An antibody Fv against an Enterobacterales thioesterase superfamily protein

The surface that this antibody covers consists of strands and neighbouring loops of a thioesterase superfamily protein from Enterobacterales. It presents lysine and arginine side chains, accessible backbone groups and a few nonpolar residues.

Target sequence: MRDASWRAEIERVVSFHDCDPMGVVWDGNYFRYFEVAREALLRSINYSYAEMSASGYVWPVVDTRVKYRLPLRCEEAIRVEASISEYENRLRIDYVIRNAAGQVTTKAHTLQVAFSASTQQMCFVSPDILLQRLGVSSLFVCSACC

Starting Fv, heavy chain (HC) and light chain (LC) variable domains: VH: QVQLQESGPGLVKPSETLSLTCTVSGFSISSNDLHWVRQAPGKGLEWLGVIYGSGSANYNTPFTSRLTISVDTSKNQFSLKLSSVTAADTAVYYCAREEGDVLLHWGQGTLVTVSS VL: EIVLTQSPDFQSVTPKEKVTITCRASQSVKNYLHWYQQKPDQSPKLLIKHATELASGIPSRFSGSGSGTDFTLTINSLEAEDAATYYCQQDSDLPFTFGQGTKLEIK

Backbone model:
């Protein structure tokens, strides 16, 4: 279940440099928008990339899915929302891009899985530090958790 | 629990405006993408349009001049108005909620007949 | 707009048999293809999302496969309650479009 406090939104204007010759955002540049929104979200729960590293984990993105329903155009004002939708076995972040008219142009998600620096292994259950930063109480300790 | 319920007149005269309301519960309209889909008797499904929490909408191309979708957040309702109707607009009209990027929750549908 | 063409339009099937229904898109929809079941006088019910993912509460006899332009819905061991019309739908691009439907009847 998505918690309302597990979201962040950024605003920006589509740069000329993000666009192809037809004046629309090139597919690869969407990931930059997602990254900025994701970093804002992680900072808002006090688990930024610096804090992830300090806690002994790297969180590689292992999958990304994008639906490009409407194009984004050069110089268009956009809002990029990121929210956490799954956290127990992987960190799933959902993204929604809205144009200046408030229409949804893009829906996406990323999946991140914790990688323990000390064990050099991927974690099939998310480390307890993530649950702590989300404010989720862990009443049962799982011995198989990283 | 998520619920959607269509309501409106079952009979509309040609050239007049078809007007329907979808009353929702179990979620906030302002943070959801809400759709209208119709189905002529014995025929397939036709997507009409979507309204976003912002109040803006996208319409299927044949309907851009005749269709208006709007929201009333204070009543937890969104509505459809289709002007200048003909017999071809006779259909069951469904409202639907997009969740998990799919049309997951549907109303029961309401039949609107366009007849003299 | 993306046209989805289903095959067959109609099929009469013996209980416990395997049923396959195909959906072909006029251009790639990647995996943004969904399957719905509709019984008479009922609203559509989601069966399969994103080509292969079984929706919550749907029996495991339903499965989906394919990507790009060619998709298949499979019902392993048909039950009497599966008599319905089945639709594929894409949401890769606006406008959303549906296939014309496949009606299954029980012999």
């Amino acid at each position: 279940m998505r918690d309302a406090s597990w979201r962040a939104e950024i605003e920006r204007v589509v740069s000329f440099h993000d666009c192809d010759p037809m004046g629309v955002v090139w597919d690869g540049n969407y990931f930059r928008y997602f990254e900025v929104a994701r970093e804002a979200l992680l900072r808002s729960i006090n688990y930024s990339y610096a804090e992830m590293s300090a806690s002994g984990y790297v969180w590689p993105v292992v999958d990304t899915r994008v639906k490009y329903r409407l194009p984004l155009r050069c110089e268009e004002a956009i809002r990029v929302e990121a929210s956490i939708s799954e956290y127990e076995n992987r960190l799933r972040i959902d993204y929604v891009i809205r144009n200046a008219a408030g229409q949804v142009t893009t829906k996406a998600h990323t999946l991140q899985v914790a990688f323990s620096a000390s064990t050099q292994q991927m974690c099939f259950v998310s480390p307890d530090i993530l649950l702590q930063r989300l404010g989720v109480s862990s009443l049962f300790v799982c011995s198989a958790c990283c | 629990q998520v619920q959607l319920q269509e309501s409106g007149p079952g009979l509309v005269k040609p050239s007049e405006t078809l007007s329907l309301t979808c009353t929702v519960s179990g979620f906030s309209i302002s943070s959801n993408d809400l759709h209208w889909v119709r189905q002529a008797p014995g025929k397939g499904l036709e997507w009409l349009g979507v309204i976003y929490g912002s109040g803006s909408a996208n319409y299927n191309t044949p309907f851009t001049s005749r269709l208006t979708i709007s929201v009333d957040t204070s009543k937890n309702q969104f509505s459809l108005k289709l002007s200048s109707v003909t017999a071809a607009d006779t259909a069951v009209y469904y409202c639907a909620r997009e969740e998990g990027d799919v049309l997951l929750h549907w109303g029961q549908g309401t039949l609107v007949t366009v007849s003299s | 707009e993306i046209v989805l063409t289903q095959s067959p339009d109609f099929q009469s099937v013996t209980p416990k048999e395997k049923v396959t229904i195909t959906c072909r898109a006029s251009q790639s929809v990647k995996n943004y293809l969904h399957w719905y079941q509709q019984k008479p006088d009922q609203s559509p019910k989601l069966l399969i999302k994103h080509a292969t993912e079984l929706a919550s509460g749907i029996p495991s006899r339903f499965s989906g496969s394919g990507s790009g332009t060619d998709f298949t819905l499979t019902i392993n061991s048909l039950e009497a309650e599966d008599a319905a019309t089945y639709y594929c739908q894409q949401d890769s691009d606006l406008p959303f479009t549906f296939g014309q439907g496949t009606k299954l009847e029980i012999k």

Residues are numbered sequentially along each chain, not by an antibody scheme. Every structure and binding outcome here is a computed prediction, and none comes from an experiment. Each mutant is compared with the parent sequence, meaning the best design up to that point.

The first mutant combines LC Asp91Ala with LC Ser92Asp and is predicted to be severely damaging. In the parent sequence, LC Asp91 in CDR-L3 forms salt bridges with target Lys67 and Arg69, while LC Ser92 only grazes target Tyr68 and Arg69. The mutant cannot be placed reliably on the target, so its contacts are unknown. Alanine cannot form an ion pair, and a carboxylate moved one position along the loop is probably no substitute.

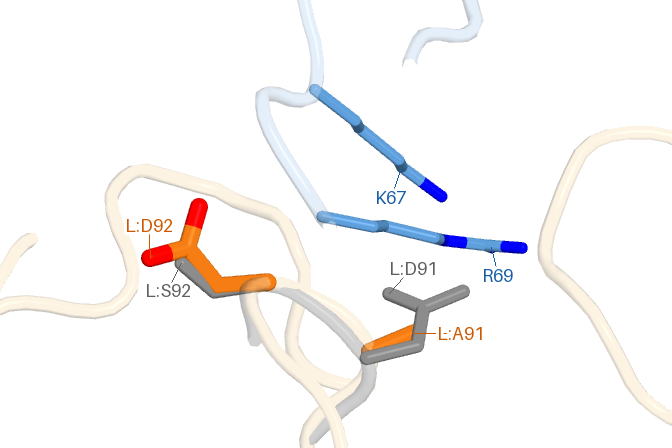
LC Asp91Ala and Ser92Asp are overlaid on the parent pose beside target Lys67 and Arg69, with old side chains gray, new ones orange and target residues blue. These views use one predicted model apiece and draw its polar contacts as dashes; some don't hold up in repeat predictions, and the text doesn't count them.

HC Ser56Glu with LC Lys30Asn is also predicted to be highly damaging. HC Ser56 in CDR-H2 hydrogen bonds to the backbone of target Ala101 and Gln103, whereas LC Lys30 in CDR-L1 makes slight contact with target Val66 and Tyr68. No dependable arrangement emerges for the mutant. Glutamate is longer than serine and lacks its hydroxyl donor, so it may suit this close approach to backbone poorly, although the LC mutation could contribute.

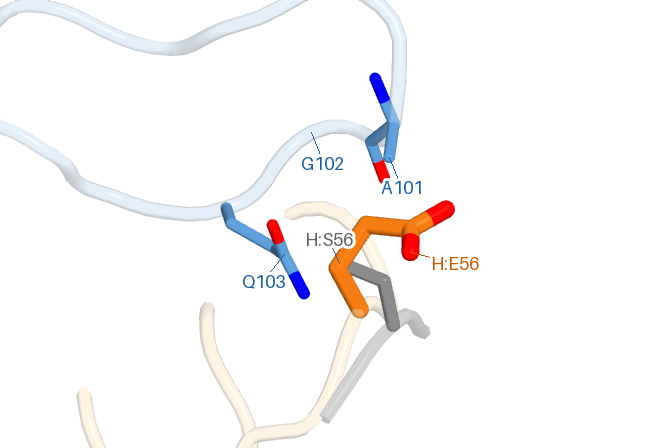
HC Ser56Glu is overlaid on the parent pose beside target Ala101, Gly102 and Gln103.

Pairing HC Ser54Tyr with LC Asn31Ser is predicted to be damaging. HC Ser54 in CDR-H2 rests against target Gly102 and hydrogen bonds to its backbone, and LC Asn31 in CDR-L1 scarcely reaches target Arg65. The mutant's position on the target is uncertain. One plausible reading is that an aromatic ring is too bulky where serine sits so near the target loop.

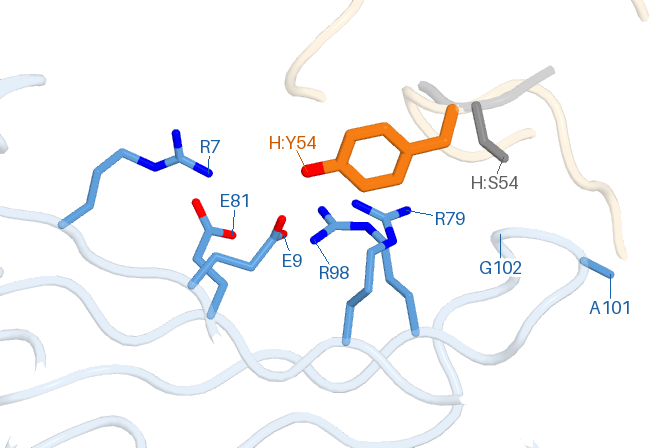
HC Ser54Tyr is overlaid on the parent pose among target residues including Arg98, Ala101 and Gly102.

Combining HC Asn32Ser with LC Asn31Asp is predicted to be advantageous. HC position 32 in CDR-H1 has no persistent target contact before or after. At LC position 31, replacing an amide with a similarly sized carboxylate turns a marginal contact into a salt bridge with target Arg65. LC Glu53 also pairs with that arginine, and the backbones of HC Asp101 and LC Leu94 gain hydrogen bonds to target Arg69. Charge complementarity is the likeliest explanation, though neither mutation is tested alone. Both enter the parent sequence.

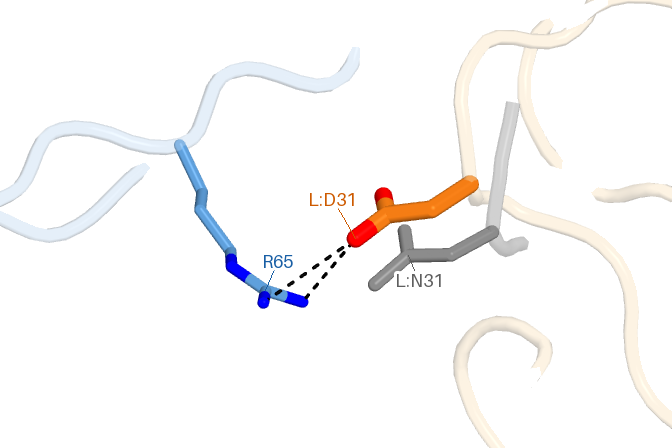
LC Asn31Asp is shown with target Arg65.

For HC Ser54Gly with LC Asp31Glu, the predicted effect is advantageous. Glycine gives up the serine's contacts with target Gly102, but HC Ser56 now lies against that residue and gains hydrogen bonds to the backbone of target Gly102 and Gln103. LC Glu31 keeps the salt bridge to target Arg65. The benefit may come from the longer reach of glutamate or from a resettling of CDR-H2, and the contacts do not decide between them. Both mutations are carried forward.

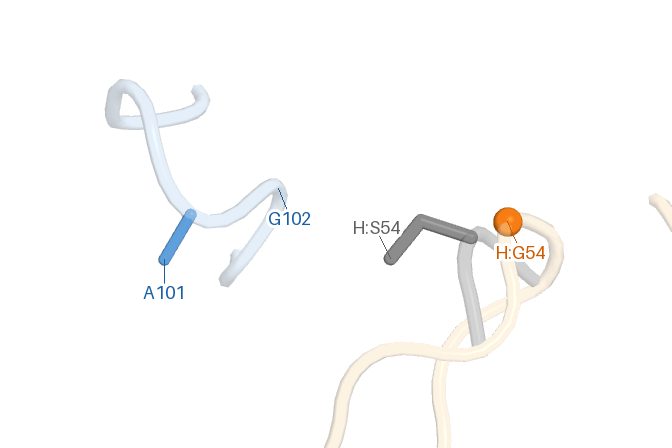
HC Ser54Gly is shown with target Ala101 and Gly102.

The mutant bearing LC Glu31Asp and LC Tyr32Gln is predicted to be strongly damaging. In the parent sequence, LC Glu31 pairs with target Arg65, while LC Tyr32 lies across target Val66 and Lys67 and hydrogen bonds to the valine's backbone. The new contacts cannot be assigned with confidence. Because aspartate at LC position 31 forms the salt bridge in an earlier parent, suspicion falls mainly on losing the tyrosine, whose broad ring glutamine cannot imitate.

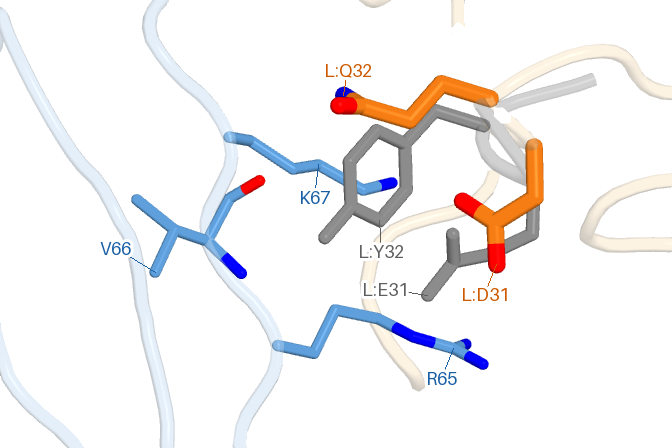
LC Tyr32Gln and Glu31Asp are shown with target Arg65, Val66 and Lys67.

Together, HC Tyr52Phe and LC Leu94Val are predicted to be severely damaging. HC Tyr52 in CDR-H2 covers target Gln103 and Val104. LC Leu94 in CDR-L3 leans on target Leu70 and shares a backbone hydrogen bond with target Arg69. The mutant has no well-defined binding mode. Either the missing hydroxyl or the shorter, beta-branched valine could be responsible, although both changes are usually called conservative.

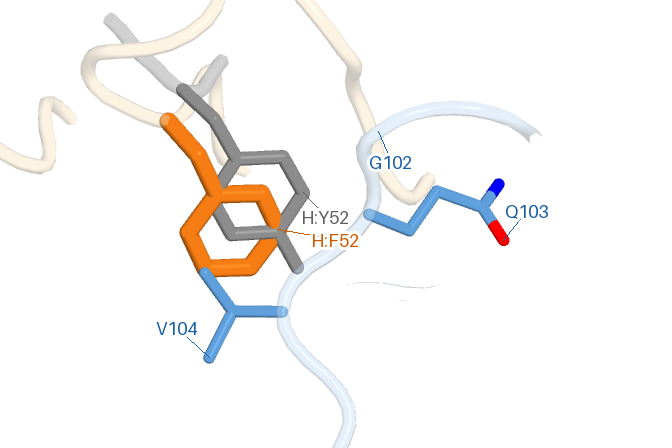
HC Tyr52Phe is overlaid on the parent pose beside target Gly102, Gln103 and Val104.

Introducing LC His34Trp and LC Ser92Tyr is predicted to be very damaging. LC His34 in CDR-L1 just brushes target Lys67, and LC Ser92 lightly touches target Lys67, Tyr68 and Arg69. These slight contacts do not explain the result, and the mutant's own are unresolved. Large rings may crowd nearby binder residues that do engage the target.

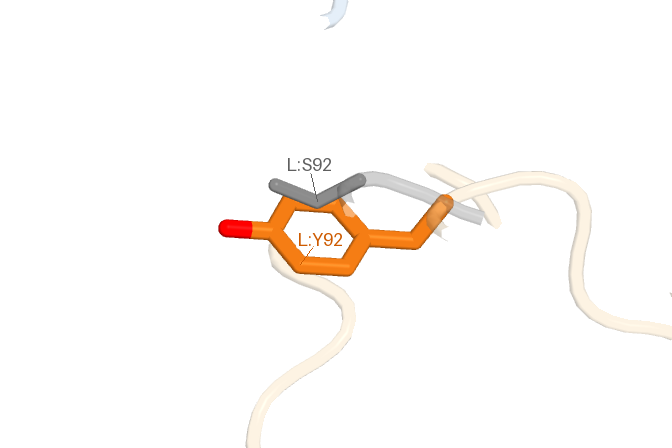
LC Ser92Tyr is shown, with no target residue near enough to be drawn.

When HC Tyr52Phe is paired with LC Asp93Asn, the result is predicted to be highly damaging. LC Asp93 in CDR-L3 only skims target Tyr68 and Arg69, whereas HC Tyr52 sits against target Gln103 and Val104. Again no trustworthy complex is obtained. The recurrence of HC Tyr52Phe in two such mutants suggests that the hydroxyl matters, although the parent's contacts show no hydrogen bond from it to the target.

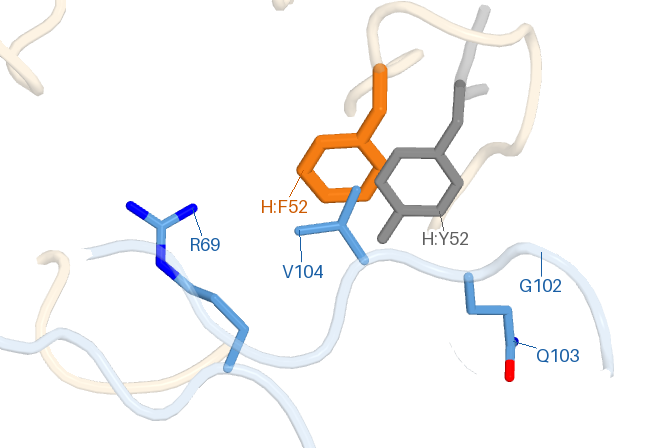
HC Tyr52Phe is shown with target Arg69, Gly102, Gln103 and Val104.

HC Tyr52Thr with LC Leu94Ile is likewise predicted to be severely damaging. Threonine removes the ring that meets target Gln103 and Val104, and isoleucine moves the branch point of the side chain facing target Leu70. With the mutant's placement in doubt, it can only be inferred that side-chain shape matters at one or both positions.

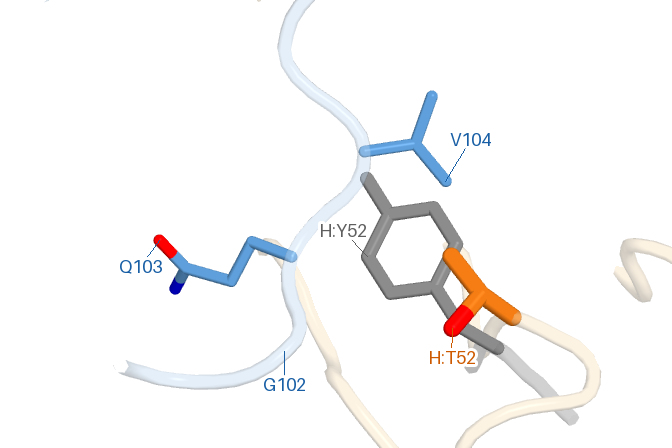
HC Tyr52Thr is overlaid on the parent pose beside target Gly102, Gln103 and Val104.

The mutant bearing HC Gly54Ser and LC Asp93Lys is predicted to be advantageous. The restored serine again nestles against target Gly102 and bonds to its backbone. LC Lys93 replaces a glancing contact with a hydrogen bond to the backbone of target Tyr68, while the salt bridge between LC Glu53 and target Arg65 is lost. Lysine offers reach and a donor group that aspartate lacks, which may explain its fit beside a basic surface. The two contributions are not separated, and both mutations join the parent sequence.

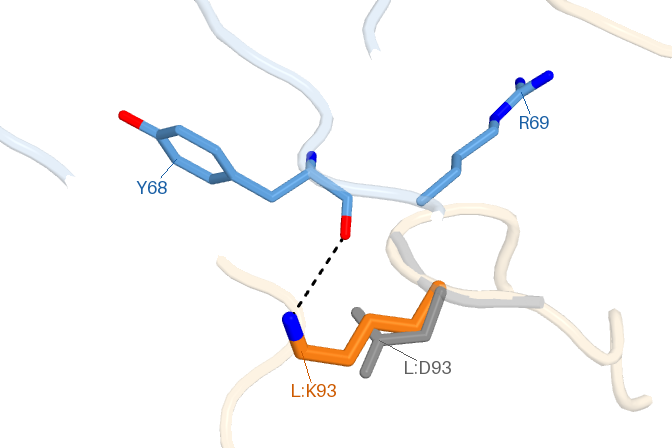
LC Asp93Lys is shown with target Tyr68 and Arg69.

For HC Glu98Tyr with LC Ser92Tyr, the predicted effect is strongly damaging. HC Glu98 in CDR-H3 forms salt bridges with target Arg69 and Lys107, and tyrosine trades them for hydrogen bonds to target Lys67 and Arg69. LC Tyr92 makes fuller contact than serine, lying against target Lys67 and Tyr68 with a backbone hydrogen bond to the latter. Elsewhere, HC Asp101 gains a salt bridge to target Arg92, but HC Tyr52 parts from target Gln103 and HC Ser54 from target Gly102. The added contacts apparently cannot repay the lost charge and the loosening of CDR-H2.

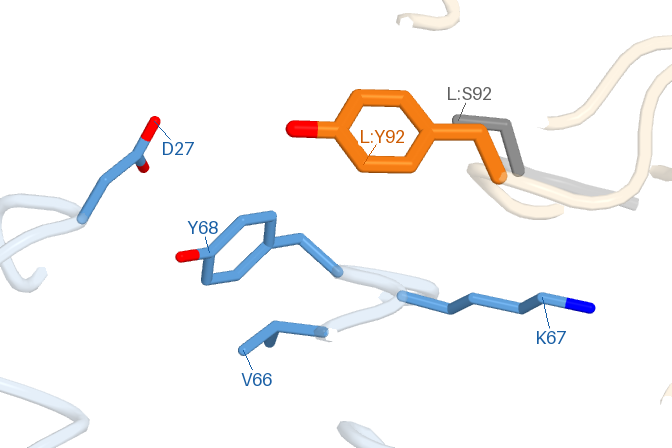
LC Ser92Tyr is shown with target Asp27, Val66, Lys67 and Tyr68.

Combining HC Ser54Leu with LC Lys93Phe is predicted to be damaging. Leucine makes no lasting target contact where serine bonds to the backbone of target Gly102. Phenylalanine loses the lysine's bond to the backbone of target Tyr68 and merely brushes that residue and target Arg69. Each mutation thus exchanges a donor for a hydrophobic group that seems to find little to settle against.

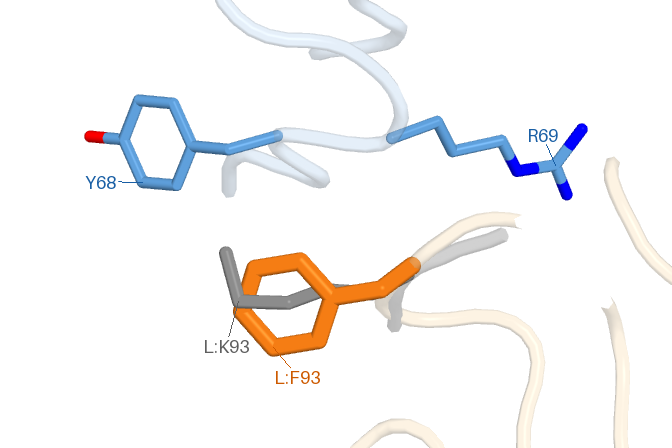
LC Lys93Phe is shown with target Tyr68 and Arg69.

Together, HC Asp33Glu and LC Asp91Thr are predicted to be very damaging. HC Asp33 in CDR-H1 pairs with target Lys107, and glutamate keeps that bridge while also reaching target Arg69. LC Thr91, however, hardly meets target Lys67 and Arg69, which aspartate holds through salt bridges. HC Asp101 forms ion pairs with those residues but loses its backbone hydrogen bonds to them. As with the alanine mutant, the result suggests that acids elsewhere do not replace LC Asp91, though HC Asp33Glu may share the cost.

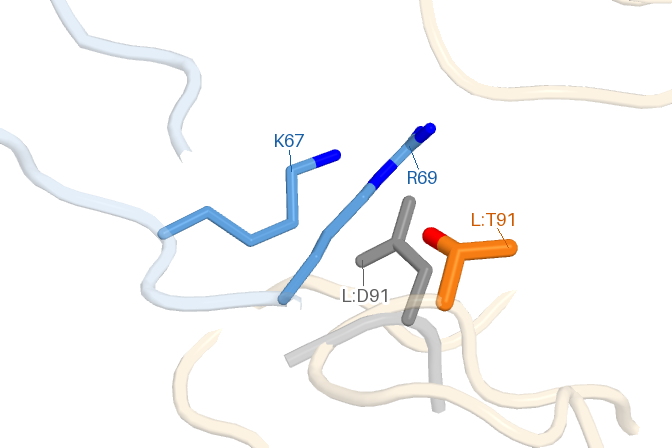
LC Asp91Thr is shown with target Lys67 and Arg69.

The best design of the series is the parent sequence formed by HC Gly54Ser and LC Asp93Lys. It differs from the start by HC Asn32Ser, LC Asn31Glu and LC Asp93Lys. Its interface is modelled with confidence, and its predicted binding is far better than that of the start.

Final sequence: VH: QVQLQESGPGLVKPSETLSLTCTVSGFSISSSDLHWVRQAPGKGLEWLGVIYGSGSANYNTPFTSRLTISVDTSKNQFSLKLSSVTAADTAVYYCAREEGDVLLHWGQGTLVTVSS VL: EIVLTQSPDFQSVTPKEKVTITCRASQSVKEYLHWYQQKPDQSPKLLIKHATELASGIPSRFSGSGSGTDFTLTINSLEAEDAATYYCQQDSKLPFTFGQGTKLEIK

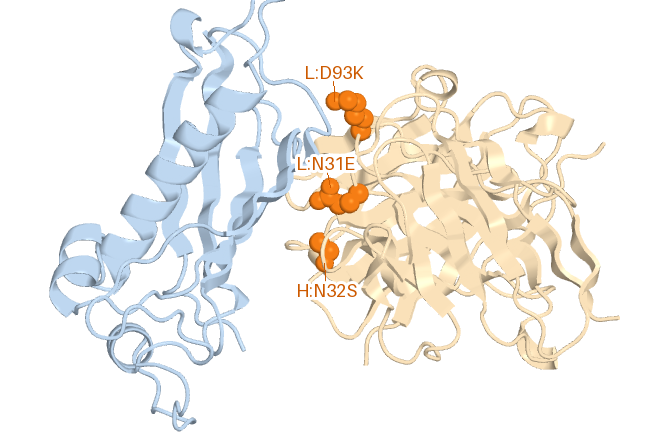
The whole final complex is shown with the target pale blue, the binder pale orange and side chains that differ from the start as orange spheres.

Against this target, the predictions favor carboxylates placed to meet the basic side chains. LC Asp91 faces target Lys67 and Arg69, HC Glu98 faces target Arg69 and Lys107, and HC Asp33 and Asp101 also pair with target Lys107. An acid at LC position 31 extends this network to target Arg65. Around the charges, the favored designs keep LC Tyr32 against target Val66 and Lys67, HC Tyr52 against target Gln103 and Val104, and LC Leu94 against target Leu70. Target backbone is best met by small residues in CDR-H2, with serine at HC position 56 and serine or glycine at HC position 54, and by a long donor such as lysine at LC position 93.

Because the mutations come in pairs, each single-position preference remains an inference. On that footing, the predictions argue against neutralizing LC Asp91 or HC Glu98, altering the contacting tyrosines or LC Leu94 even conservatively, and adding bulk at HC positions 54 and 56 or LC positions 34 and 92.